The target is a methyltransferase from Oscillospiraceae, possibly a single domain of it, with this sequence: MHEESRDKIFVELFFPAGEKIYEARLPLDLRIHEITLLLSKLMEEIVPGSYKARGPAVLCDRKSGSIFSGVKTPRELGWKNGIQLLLL

The starting binder is an antibody Fv with this sequence: VH: QVQLQESGPGLVKPSETLSLTCAVSGYSIDLYYYLGWIRQPPGKGLEWIGSIFHRGKTNYNPSLKSRVTISVDTSKNQFSLKLSSVTAADTAVYYCAGESYLIPGIANWGQGTLVTVSS VL: QSVLTQPPSVSAAPGQKVTISCSGSSSNIGRYEVSWYQQLPGTAPKLLIYDNSKRQSGIPDRFSGSKSGTSATLGITGLQTGDEADYYCGTLTSGNTAVFGGGTKLEIK

Predicted structure:
Amino acid sequence: MHEESRDKIFVELFFPAGEKIYEARLPLDLRIHEITLLLSKLMEEIVPGSYKARGPAVLCDRKSGSIFSGVKTPRELGWKNGIQLLLL
Amino acid sequence: QVQLQESGPGLVKPSETLSLTCAVSGYSIDLYYYLGWIRQPPGKGLEWIGSIFHRGKTNYNPSLKSRVTISVDTSKNQFSLKLSSVTAADTAVYYCAGESYLIPGIANWGQGTLVTVSS
Amino acid sequence: QSVLTQPPSVSAAPGQKVTISCSGSSSNIGRYEVSWYQQLPGTAPKLLIYDNSKRQSGIPDRFSGSKSGTSATLGITGLQTGDEADYYCGTLTSGNTAVFGGGTKLEIK
């Protein structure tokens, strides 16, 4: 059992310009559009210019290619620890 | 390049309120999972005071809970600690700190500021 | 602080190794990830290990962490005089409050 009372989930984050996989802990109860914005800001801090000039980012399930609904939360989508995310 | 810097009075009188501000530079405080305060009495260990999530949820050390308020000012990229009704036992080095979404655990610490409670 | 128990001090010679224990309970270490912090004299704590065993960026691989049941261990090999510091374990408890161990002073020699 990773965490009983925590409201975060462990994810693996991939993005096209990235040379490595990033691990993150994301809130289960933020909406996907909030998480997508958060992740784009985080990647901009790590790789300046990565998202600033590209317009709105899109968050996908890396394995299936499906775009997550921006109005849902990870809890509502049933995300499990270790989910692989692709940030476009 | 991320810096956290505590500021506030180094001397506080007994029964008054200790008030500290942490200025964050090089990083938006919106990108922290939570922001918090830790203190260390001279020659003693670390004591967690409390944390605040960006969305305003607070968790406080039960032994201090009745006297502690932590708040965030996102427009100034700052967060603060107020500890009311202080005594000599509250003399300590106070650190502000943050836990990011990328790394669990407190990775960013301020330099610390000594607050002495004395009449 | 008394919630997580660490030895008050440990000592060893340069080049040797030490382990520092952190004993807790099912309501803290048994449930939540452990982090380890180094505090050099006169400085703020620095994160060494998070998620029980993962090293923070810039931390040499001679620092290691592990967790078993309700206990965690920090290992340091190839001891150098610059490792002389206080070491703290930290974790969460039920109700999402944080605790630190009492600290362990590492003396070299």
């Amino acid at each position: 059992m990773h965490e009983e009372s925590r409201d975060k989930i462990f994810v693996e984050l991939f993005f096209p310009a990235g040379e490595k996989i990033y691990e993150a802990r994301l809130p289960l109860d933020l909406r996907i559009h909030e998480i997508t914005l958060l992740l784009s800001k985080l990647m901009e801090e790590i790789v300046p210019g990565s998202y600033k000039a590209r317009g709105p980012a899109v968050l996908c399930d890396r394995k299936s290619g499906s775009i997550f609904s921006g109005v849902k939360t990870p809890r509502e989508l049933g995300w499990k620890n270790g989910i692989q995310l692709l940030l476009l | 390049q991320v810096q956290l810097q505590e500021s506030g009075p180094g001397l506080v009188k007994p029964s008054e309120t200790l008030s500290l501000t942490c200025a964050v530079s090089g990083y938006s405080i919106d990108l922290y999972y939570y922001l918090g305060w830790i203190r260390q009495p001279p020659g003693k260990g670390l004591e967690w005071i409390g944390s605040i999530f960006h969305r305003g949820k607070t968790n406080y050390n039960p032994s201090l809970k009745s006297r502690v308020t932590i708040s965030v000012d996102t427009s100034k990229n700052q967060f603060s600690l107020k500890l009311s009704s202080v005594t000599a036992a509250d003399t300590a080095v106070y650190y502000c700190a943050g836990e990011s979404y990328l790394i669990p655990g407190i990775a960013n610490w301020g330099q610390g500021t000594l607050v002495t409670v004395s009449s | 602080q008394s919630v997580l128990t660490q030895p008050p001090s440990v000592s060893a010679a340069p080049g040797q190794k030490v382990t520092i224990s952190c004993s807790g309970s099912s309501s803290n270490i048994g449930r939540y990830e452990v982090s380890w912090y180094q505090q050099l004299p006169g400085t703020a704590p620095k994160l060494l290990i998070y998620d029980n065993s993962k090293r923070q960026s810039g931390i040499p691989d001679r620092f290691s962490g592990s967790k078993s049941g309700t206990s965690a261990t920090l290992g340091i090999t190839g001891l150098q005089t610059g490792d002389e510091a206080d070491y703290y374990c930290g974790t969460l408890t039920s109700g999402n409050t944080a605790v630190f161990g009492g600290g362990t002073k590492l003396e070299i020699k």

HC and LC mark the binder's heavy and light chains, each numbered sequentially rather than by an antibody scheme. Unprefixed residues belong to the target. Every structure here is modelled, and every binding verdict is a prediction drawn from those models, not a measurement.

The site spans a charged loop from E3 to D7, strand residues K8 and Y22 to P27, loop residues D29 and L30, and a helical face from E34 to I46. At the start, HC Y101 forms a backbone hydrogen bond with R25, while HC L31 and HC L102 lie against the helix. Salt bridges join HC E99 to K8, LC D51 to R25 and LC K54 to E23. Each variant is compared with the baseline, the best design up to that point.

## Variant 1: HC Y33F and HC R55K

HC Y33 in CDR-H1 rests against K8, and HC R55 in CDR-H2 only grazes L30. With HC Y33F and HC R55K together, the predicted binding verdict is favorable, and both changes enter the baseline.

HC F33 reaches P27 as well as K8, and HC K55 forms a salt bridge with E34. The pose shifts, and LC K54 no longer sits near the like-charged R25. Any of these could help, so neither change can take the credit alone.

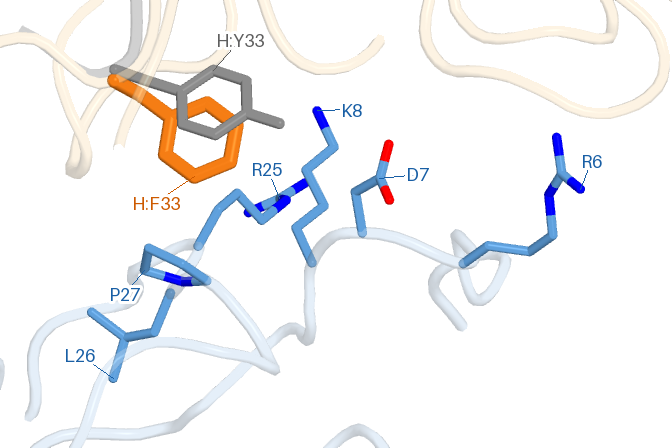
HC Y33F is shown near K8, R25 and P27, with the old side chain gray, the new one orange and target residues blue. Only one of the repeated predictions is pictured each time, with dashes for its possible hydrogen bonds; some don't hold up in repeat predictions, and the text doesn't count them.

## Variant 2: HC L31I

HC L31 in CDR-H1 lies against the helix at K41 and L42. The HC L31I variant's affinity is estimated to be lower than the baseline's, so leucine stays.

The isoleucine makes no steady contact, and HC H54 loses P27. Isoleucine branches closer to the backbone, which probably keeps it from reaching the helix as leucine does.

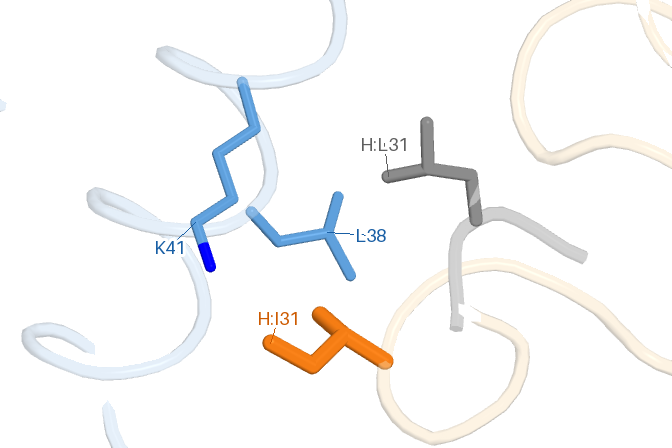
HC L31I is shown with L38 and K41, the old binder overlaid on the new pose.

## Variant 3: LC L92E

LC L92 in CDR-L3 makes only glancing contact with K8. After LC L92E, the binder is predicted to hold the target far more tightly, and this variant becomes the baseline.

The glutamate forms a salt bridge with R6. HC F33, HC Y34 and HC N59 all pick up D7, though HC L31 loses L42. An acid likely suits this basic neighborhood, and may help settle the target's loop against both chains.

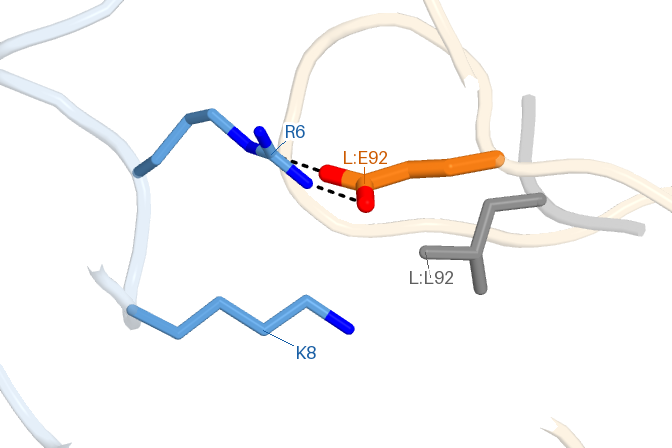
LC L92E is shown with R6 and K8.

## Variant 4: HC L102F

HC L102 in CDR-H3 touches A24 on the strand and L42 on the helix. Modelled binding of the HC L102F variant is stronger than the baseline's, and the change is carried forward.

The phenylalanine keeps both contacts and adds Y22, M43 and I46, while HC L31 regains L42. The larger ring appears to fill a hydrophobic patch between strand and helix that leucine only partly covers.

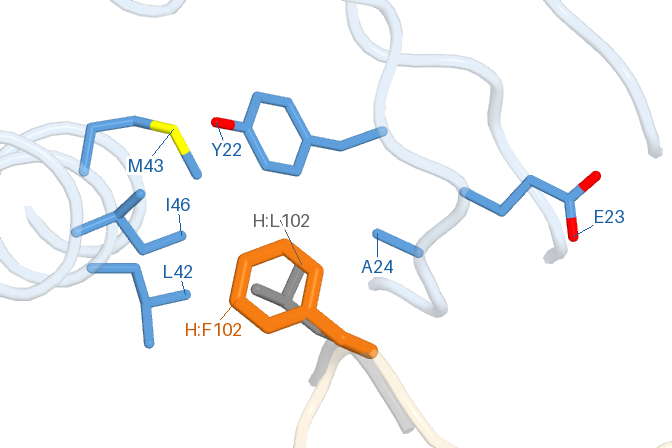
HC L102F is shown among Y22, A24, L42, M43 and I46.

## Variant 5: HC F33M

HC F33 now sits against D7, K8, R25, L26 and P27. Where HC F33M is made, predicted affinity is preserved, and the baseline stands.

Methionine keeps only K8 and R25. HC Y34 switches its hydrogen bond from D7 to K8, HC N59 loses D7, and LC E92 replaces HC E99 as the salt-bridge partner of K8. These exchanges may balance out, and the ring seems dispensable.

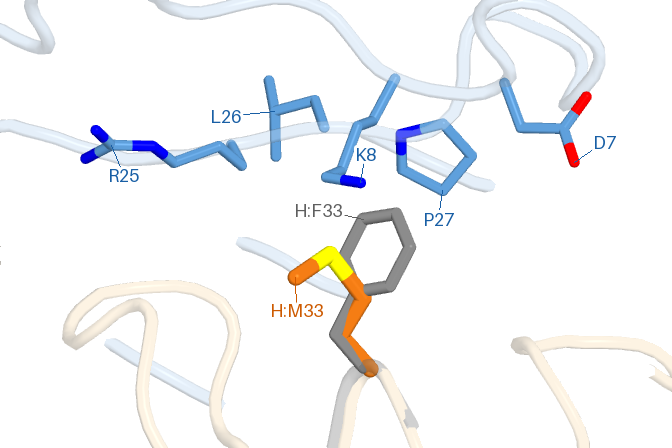
HC F33M is shown with D7, K8 and R25 to P27.

## Variant 6: LC E92I

LC E92 lies along R6 and pairs with its charge. With LC E92I, predicted binding suffers, and the glutamate stays.

Isoleucine finds no steady partner. HC F33 and HC N59 lose D7, and LC N96 loses its hydrogen bond to the S5 backbone. Like the original leucine, this side chain cannot complement the arginine's charge, which is the likely cost.

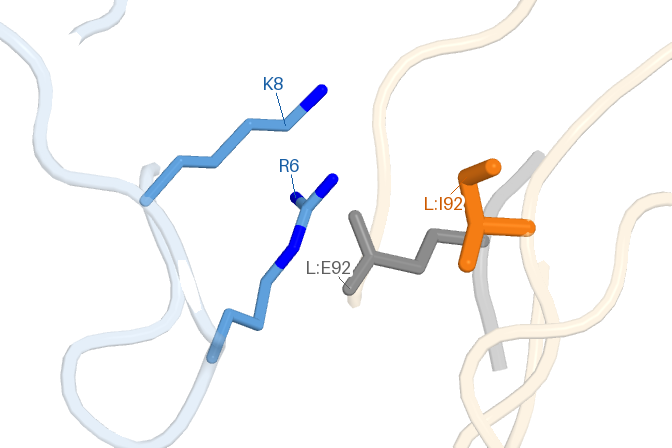
LC E92I is shown with R6 and K8.

## Variant 7: HC Y34L

HC Y34 in CDR-H1 hydrogen-bonds to D7. For HC Y34L, the computed verdict is neutral, and the change is not kept.

Leucine has no steady contact, and HC F33 and HC N59 also let go of D7. Meanwhile R25 gains a salt bridge from HC E99 and hydrogen bonds from the backbone of HC S100 and HC I103, which may compensate.

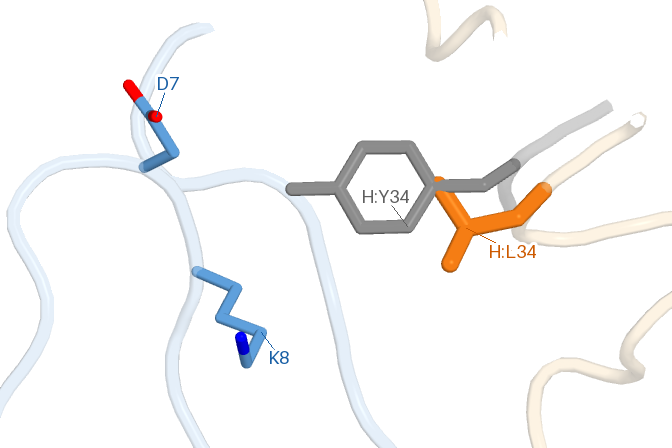
HC Y34L is shown with D7 and K8.

## Variant 8: LC E92W and LC N96K

Both positions are in CDR-L3, where LC E92 pairs with R6 and LC N96 hydrogen-bonds to S5 and D7 while resting against R6. Affinity with LC E92W and LC N96K is estimated to fall below the baseline's, and neither is kept.

Tryptophan makes no steady contact. Lysine forms a salt bridge with D7, but HC F33, HC Y34 and HC N59 lose that residue. The new ion pair apparently does not make up for the lost interactions, though this variant cannot separate the two changes.

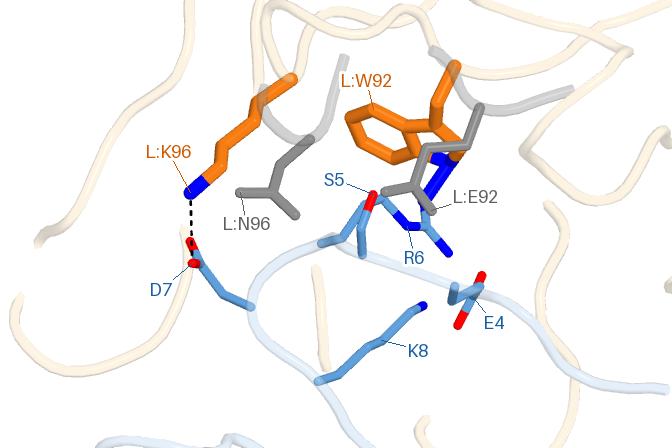
LC E92W and LC N96K are shown beside the stretch from E4 to K8.

## Variant 9: HC D30S

HC D30 in CDR-H1 just brushes L38. After HC D30S, the binder is expected to hold on about as tightly as before, so the baseline remains.

Serine is equally peripheral, which likely explains the tolerance, and HC F53 takes over the L30 contact from HC H54. HC F33 and HC N59 lose D7 here too, so those contacts seem easily shed and are a poor guide to the outcome.

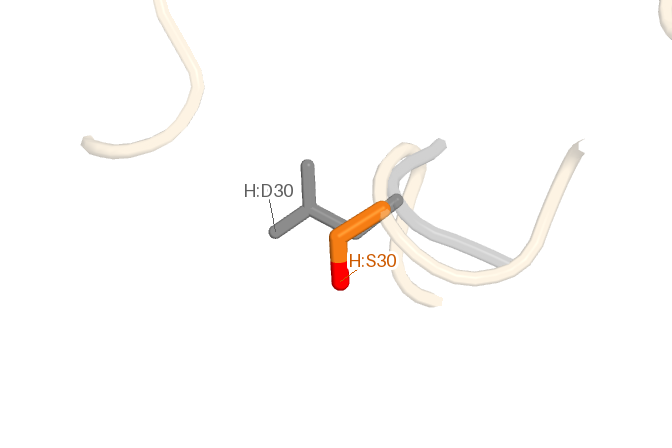
HC D30S is shown with no target residue near enough to draw.

## Variant 10: HC F102L and LC E92W

HC F102 covers the patch of Y22, A24, L42, M43 and I46, while LC E92 pairs with R6. With HC F102L and LC E92W, modelled binding is far weaker than the baseline's, and both are dropped.

Leucine touches only L42 and I46, and tryptophan leans on R6 without a salt bridge. HC F33 loses D7, R25 and L26, and LC K54 again lies near R25. Weakening two separate anchors at once probably accounts for the size of the loss.

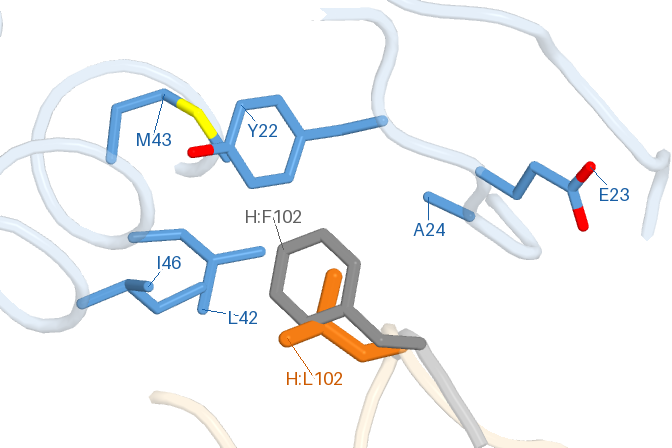
HC F102L is shown among Y22, A24, L42, M43 and I46.

## Variant 11: LC G95F

LC G95 in CDR-L3 skims E4. Where LC G95F is made, computed affinity holds level, and the glycine is retained.

The ring makes no steady contact, so it probably lies clear of the interface. LC E92 gains a salt bridge with K8, while LC Y32 loses R6 and the fragile D7 contacts go, with no evident net effect.

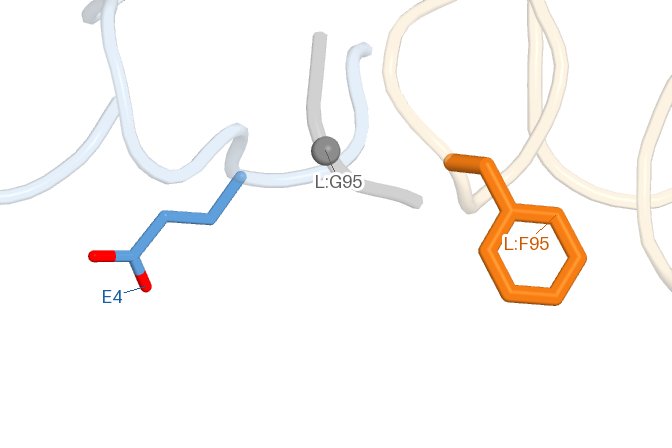
LC G95F is shown with E4.

## Variant 12: LC D51Y

LC D51 in CDR-L2 forms a salt bridge with R25 but also sits near the like-charged E23. With LC D51Y, predicted binding suffers, and the aspartate stays.

Tyrosine only grazes F10 and E23. HC E99 and the HC S100 backbone engage R25 instead, and several D7 contacts disappear. The original salt bridge seems worth more than relief from the repulsion with E23.

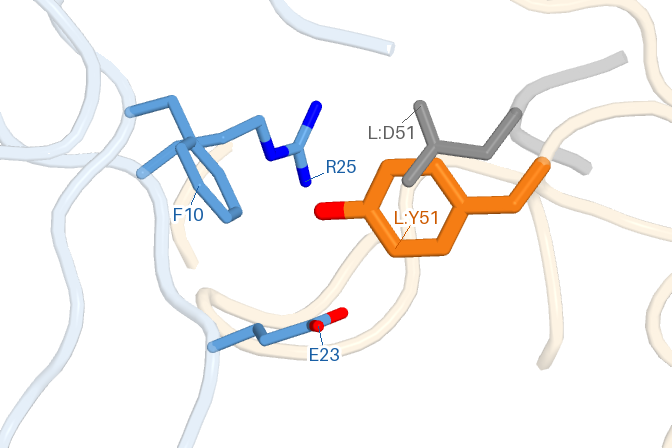
LC D51Y is shown with F10, E23 and R25.

## Variant 13: HC Y101R and LC G95K

HC Y101 in CDR-H3 bonds backbone to backbone with R25 and lies against P27, L38 and L42, while LC G95 skims E4. The predicted verdict on HC Y101R with LC G95K is strongly unfavorable, and the baseline stands.

The complex cannot be modelled with confidence, so there are no contacts to interpret. Placing arginine on a hydrophobic surface near R25 is a plausible cause, but neither change is tested alone.

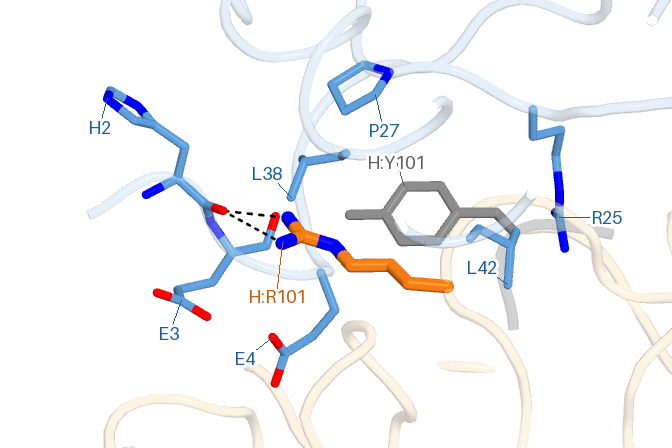
HC Y101R is shown with R25, P27, L38 and L42.

## Variant 14: HC F53A

HC F53 in CDR-H2 rests on D7 and P27. The HC F53A variant's affinity is estimated to be close to the baseline's, and the change is not adopted.

Alanine has no steady contact, other D7 contacts lapse, and LC E92 gains a salt bridge with K8. Either the ring contributes little or the new ion pair offsets its removal.

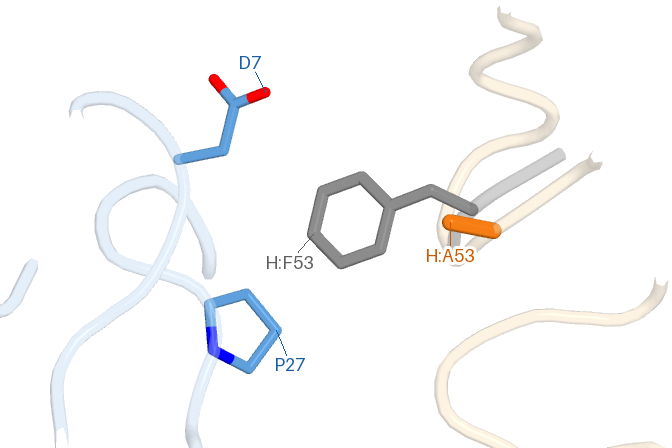
HC F53A is shown with D7 and P27.

## Variant 15: HC E99D

HC E99 in CDR-H3 forms a salt bridge with K8. After HC E99D, the binder is predicted to hold the target more loosely, so glutamate stays.

The shorter acid pairs with R25 instead, while LC E92 and HC Y34 take up K8. The salt bridges from LC D51 to R25 and LC E33 to R6 both vanish. Since a level prediction accompanies loss of the K8 pairing in variant 5, this wider disruption is the likelier cause.

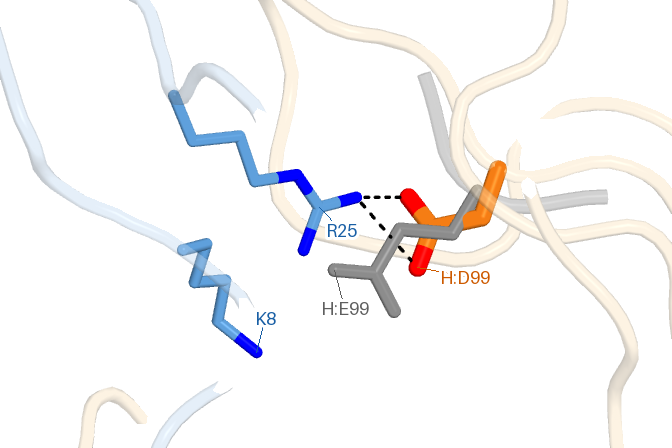
HC E99D is shown with K8 and R25.

## Variant 16: LC E92W

LC E92, the partner of R6, is here replaced on its own. Modelled binding of the LC E92W variant is weaker than the baseline's, and the change is set aside.

Tryptophan makes no steady contact, LC E33 loses its own salt bridge with R6, and HC F33 and HC Y34 lose D7. Bulk seems no substitute for charge. This change could by itself explain variant 8, while the larger predicted drop in variant 10 points to an added cost from HC F102L.

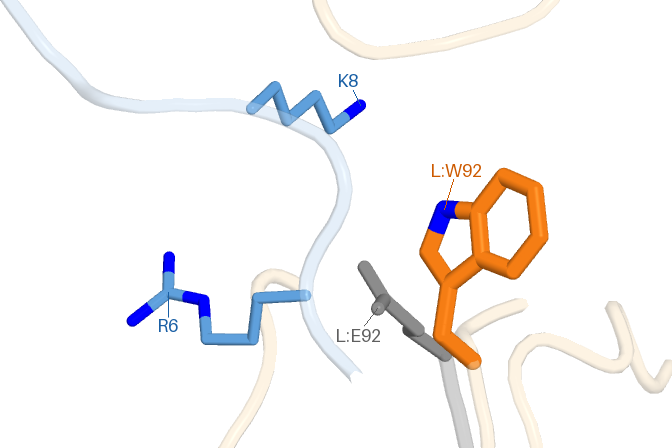
LC E92W is shown with R6 and K8.

## Variant 17: HC Y101F and HC F102N

HC Y101 holds the R25 backbone and touches P27, L38 and L42, while HC F102 fills the adjacent hydrophobic patch. Where HC Y101F and HC F102N are made, predicted affinity falls steeply, and neither is kept.

HC F101 retains the backbone bond, P27 and L38, but loses L42. HC N102 only brushes E23 and A24. The small polar side chain leaving the patch uncovered is the likelier cause, although the pairing prevents a firm attribution.

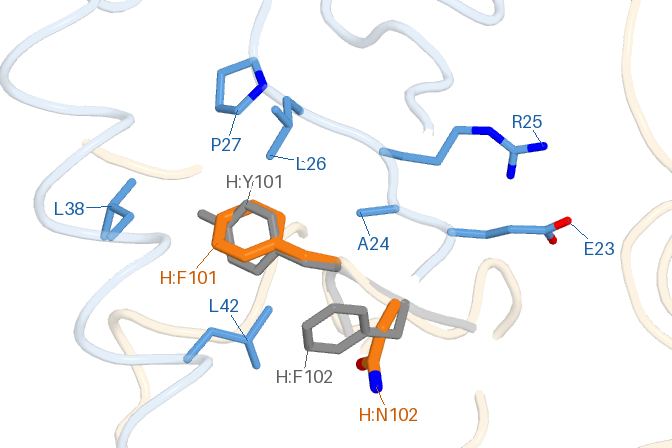
HC Y101F and HC F102N are shown with A24, R25, P27, L38 and L42.

## The resulting design

The best design overall is variant 4, carrying HC Y33F, HC R55K, HC L102F and LC L92E. It is predicted to bind far better than the start, and its interface is modelled with confidence.

Its sequence is: VH: QVQLQESGPGLVKPSETLSLTCAVSGYSIDLYFYLGWIRQPPGKGLEWIGSIFHKGKTNYNPSLKSRVTISVDTSKNQFSLKLSSVTAADTAVYYCAGESYFIPGIANWGQGTLVTVSS VL: QSVLTQPPSVSAAPGQKVTISCSGSSSNIGRYEVSWYQQLPGTAPKLLIYDNSKRQSGIPDRFSGSKSGTSATLGITGLQTGDEADYYCGTETSGNTAVFGGGTKLEIK

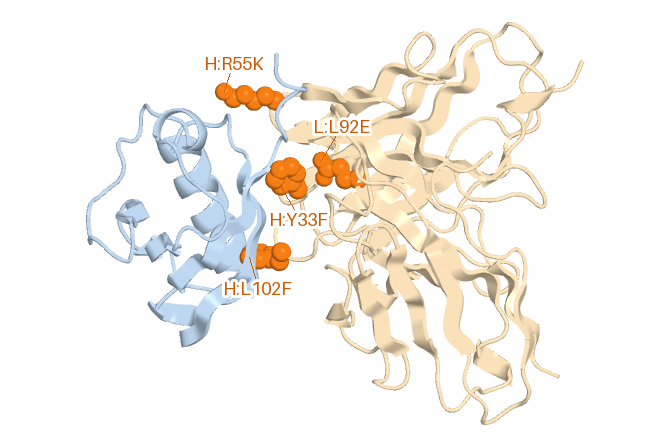
The whole final complex is shown with the target pale blue, the binder pale orange and side chains that differ from the start as orange spheres.

## What the target wants

The predictions favor two anchors above all. One is an acid at LC 92 facing R6, where glutamate outperforms leucine, isoleucine and tryptophan. The other is a large hydrophobic ring at HC 102, filling the patch of Y22, A24, L42, M43 and I46.

Around these, the predictions favor leucine at HC 31 against the helix, the full reach of glutamate at HC 99 toward K8, and aspartate at LC 51 for R25. HC Y101 appears central through its backbone bond to R25 and its hydrophobic packing, though it is changed only in combination. The same caution applies to HC K55 and its salt bridge with E34.

The single changes tried at HC 30, HC 33, HC 34, HC 53 and LC 95 leave predicted binding about level, and the heavy-chain contacts with D7 come and go. What the models argue against is trading the acids at LC 92 and LC 51 for uncharged bulk, shortening HC E99, putting isoleucine at HC 31 and, less certainly, placing charged or small polar side chains at HC 101 and HC 102.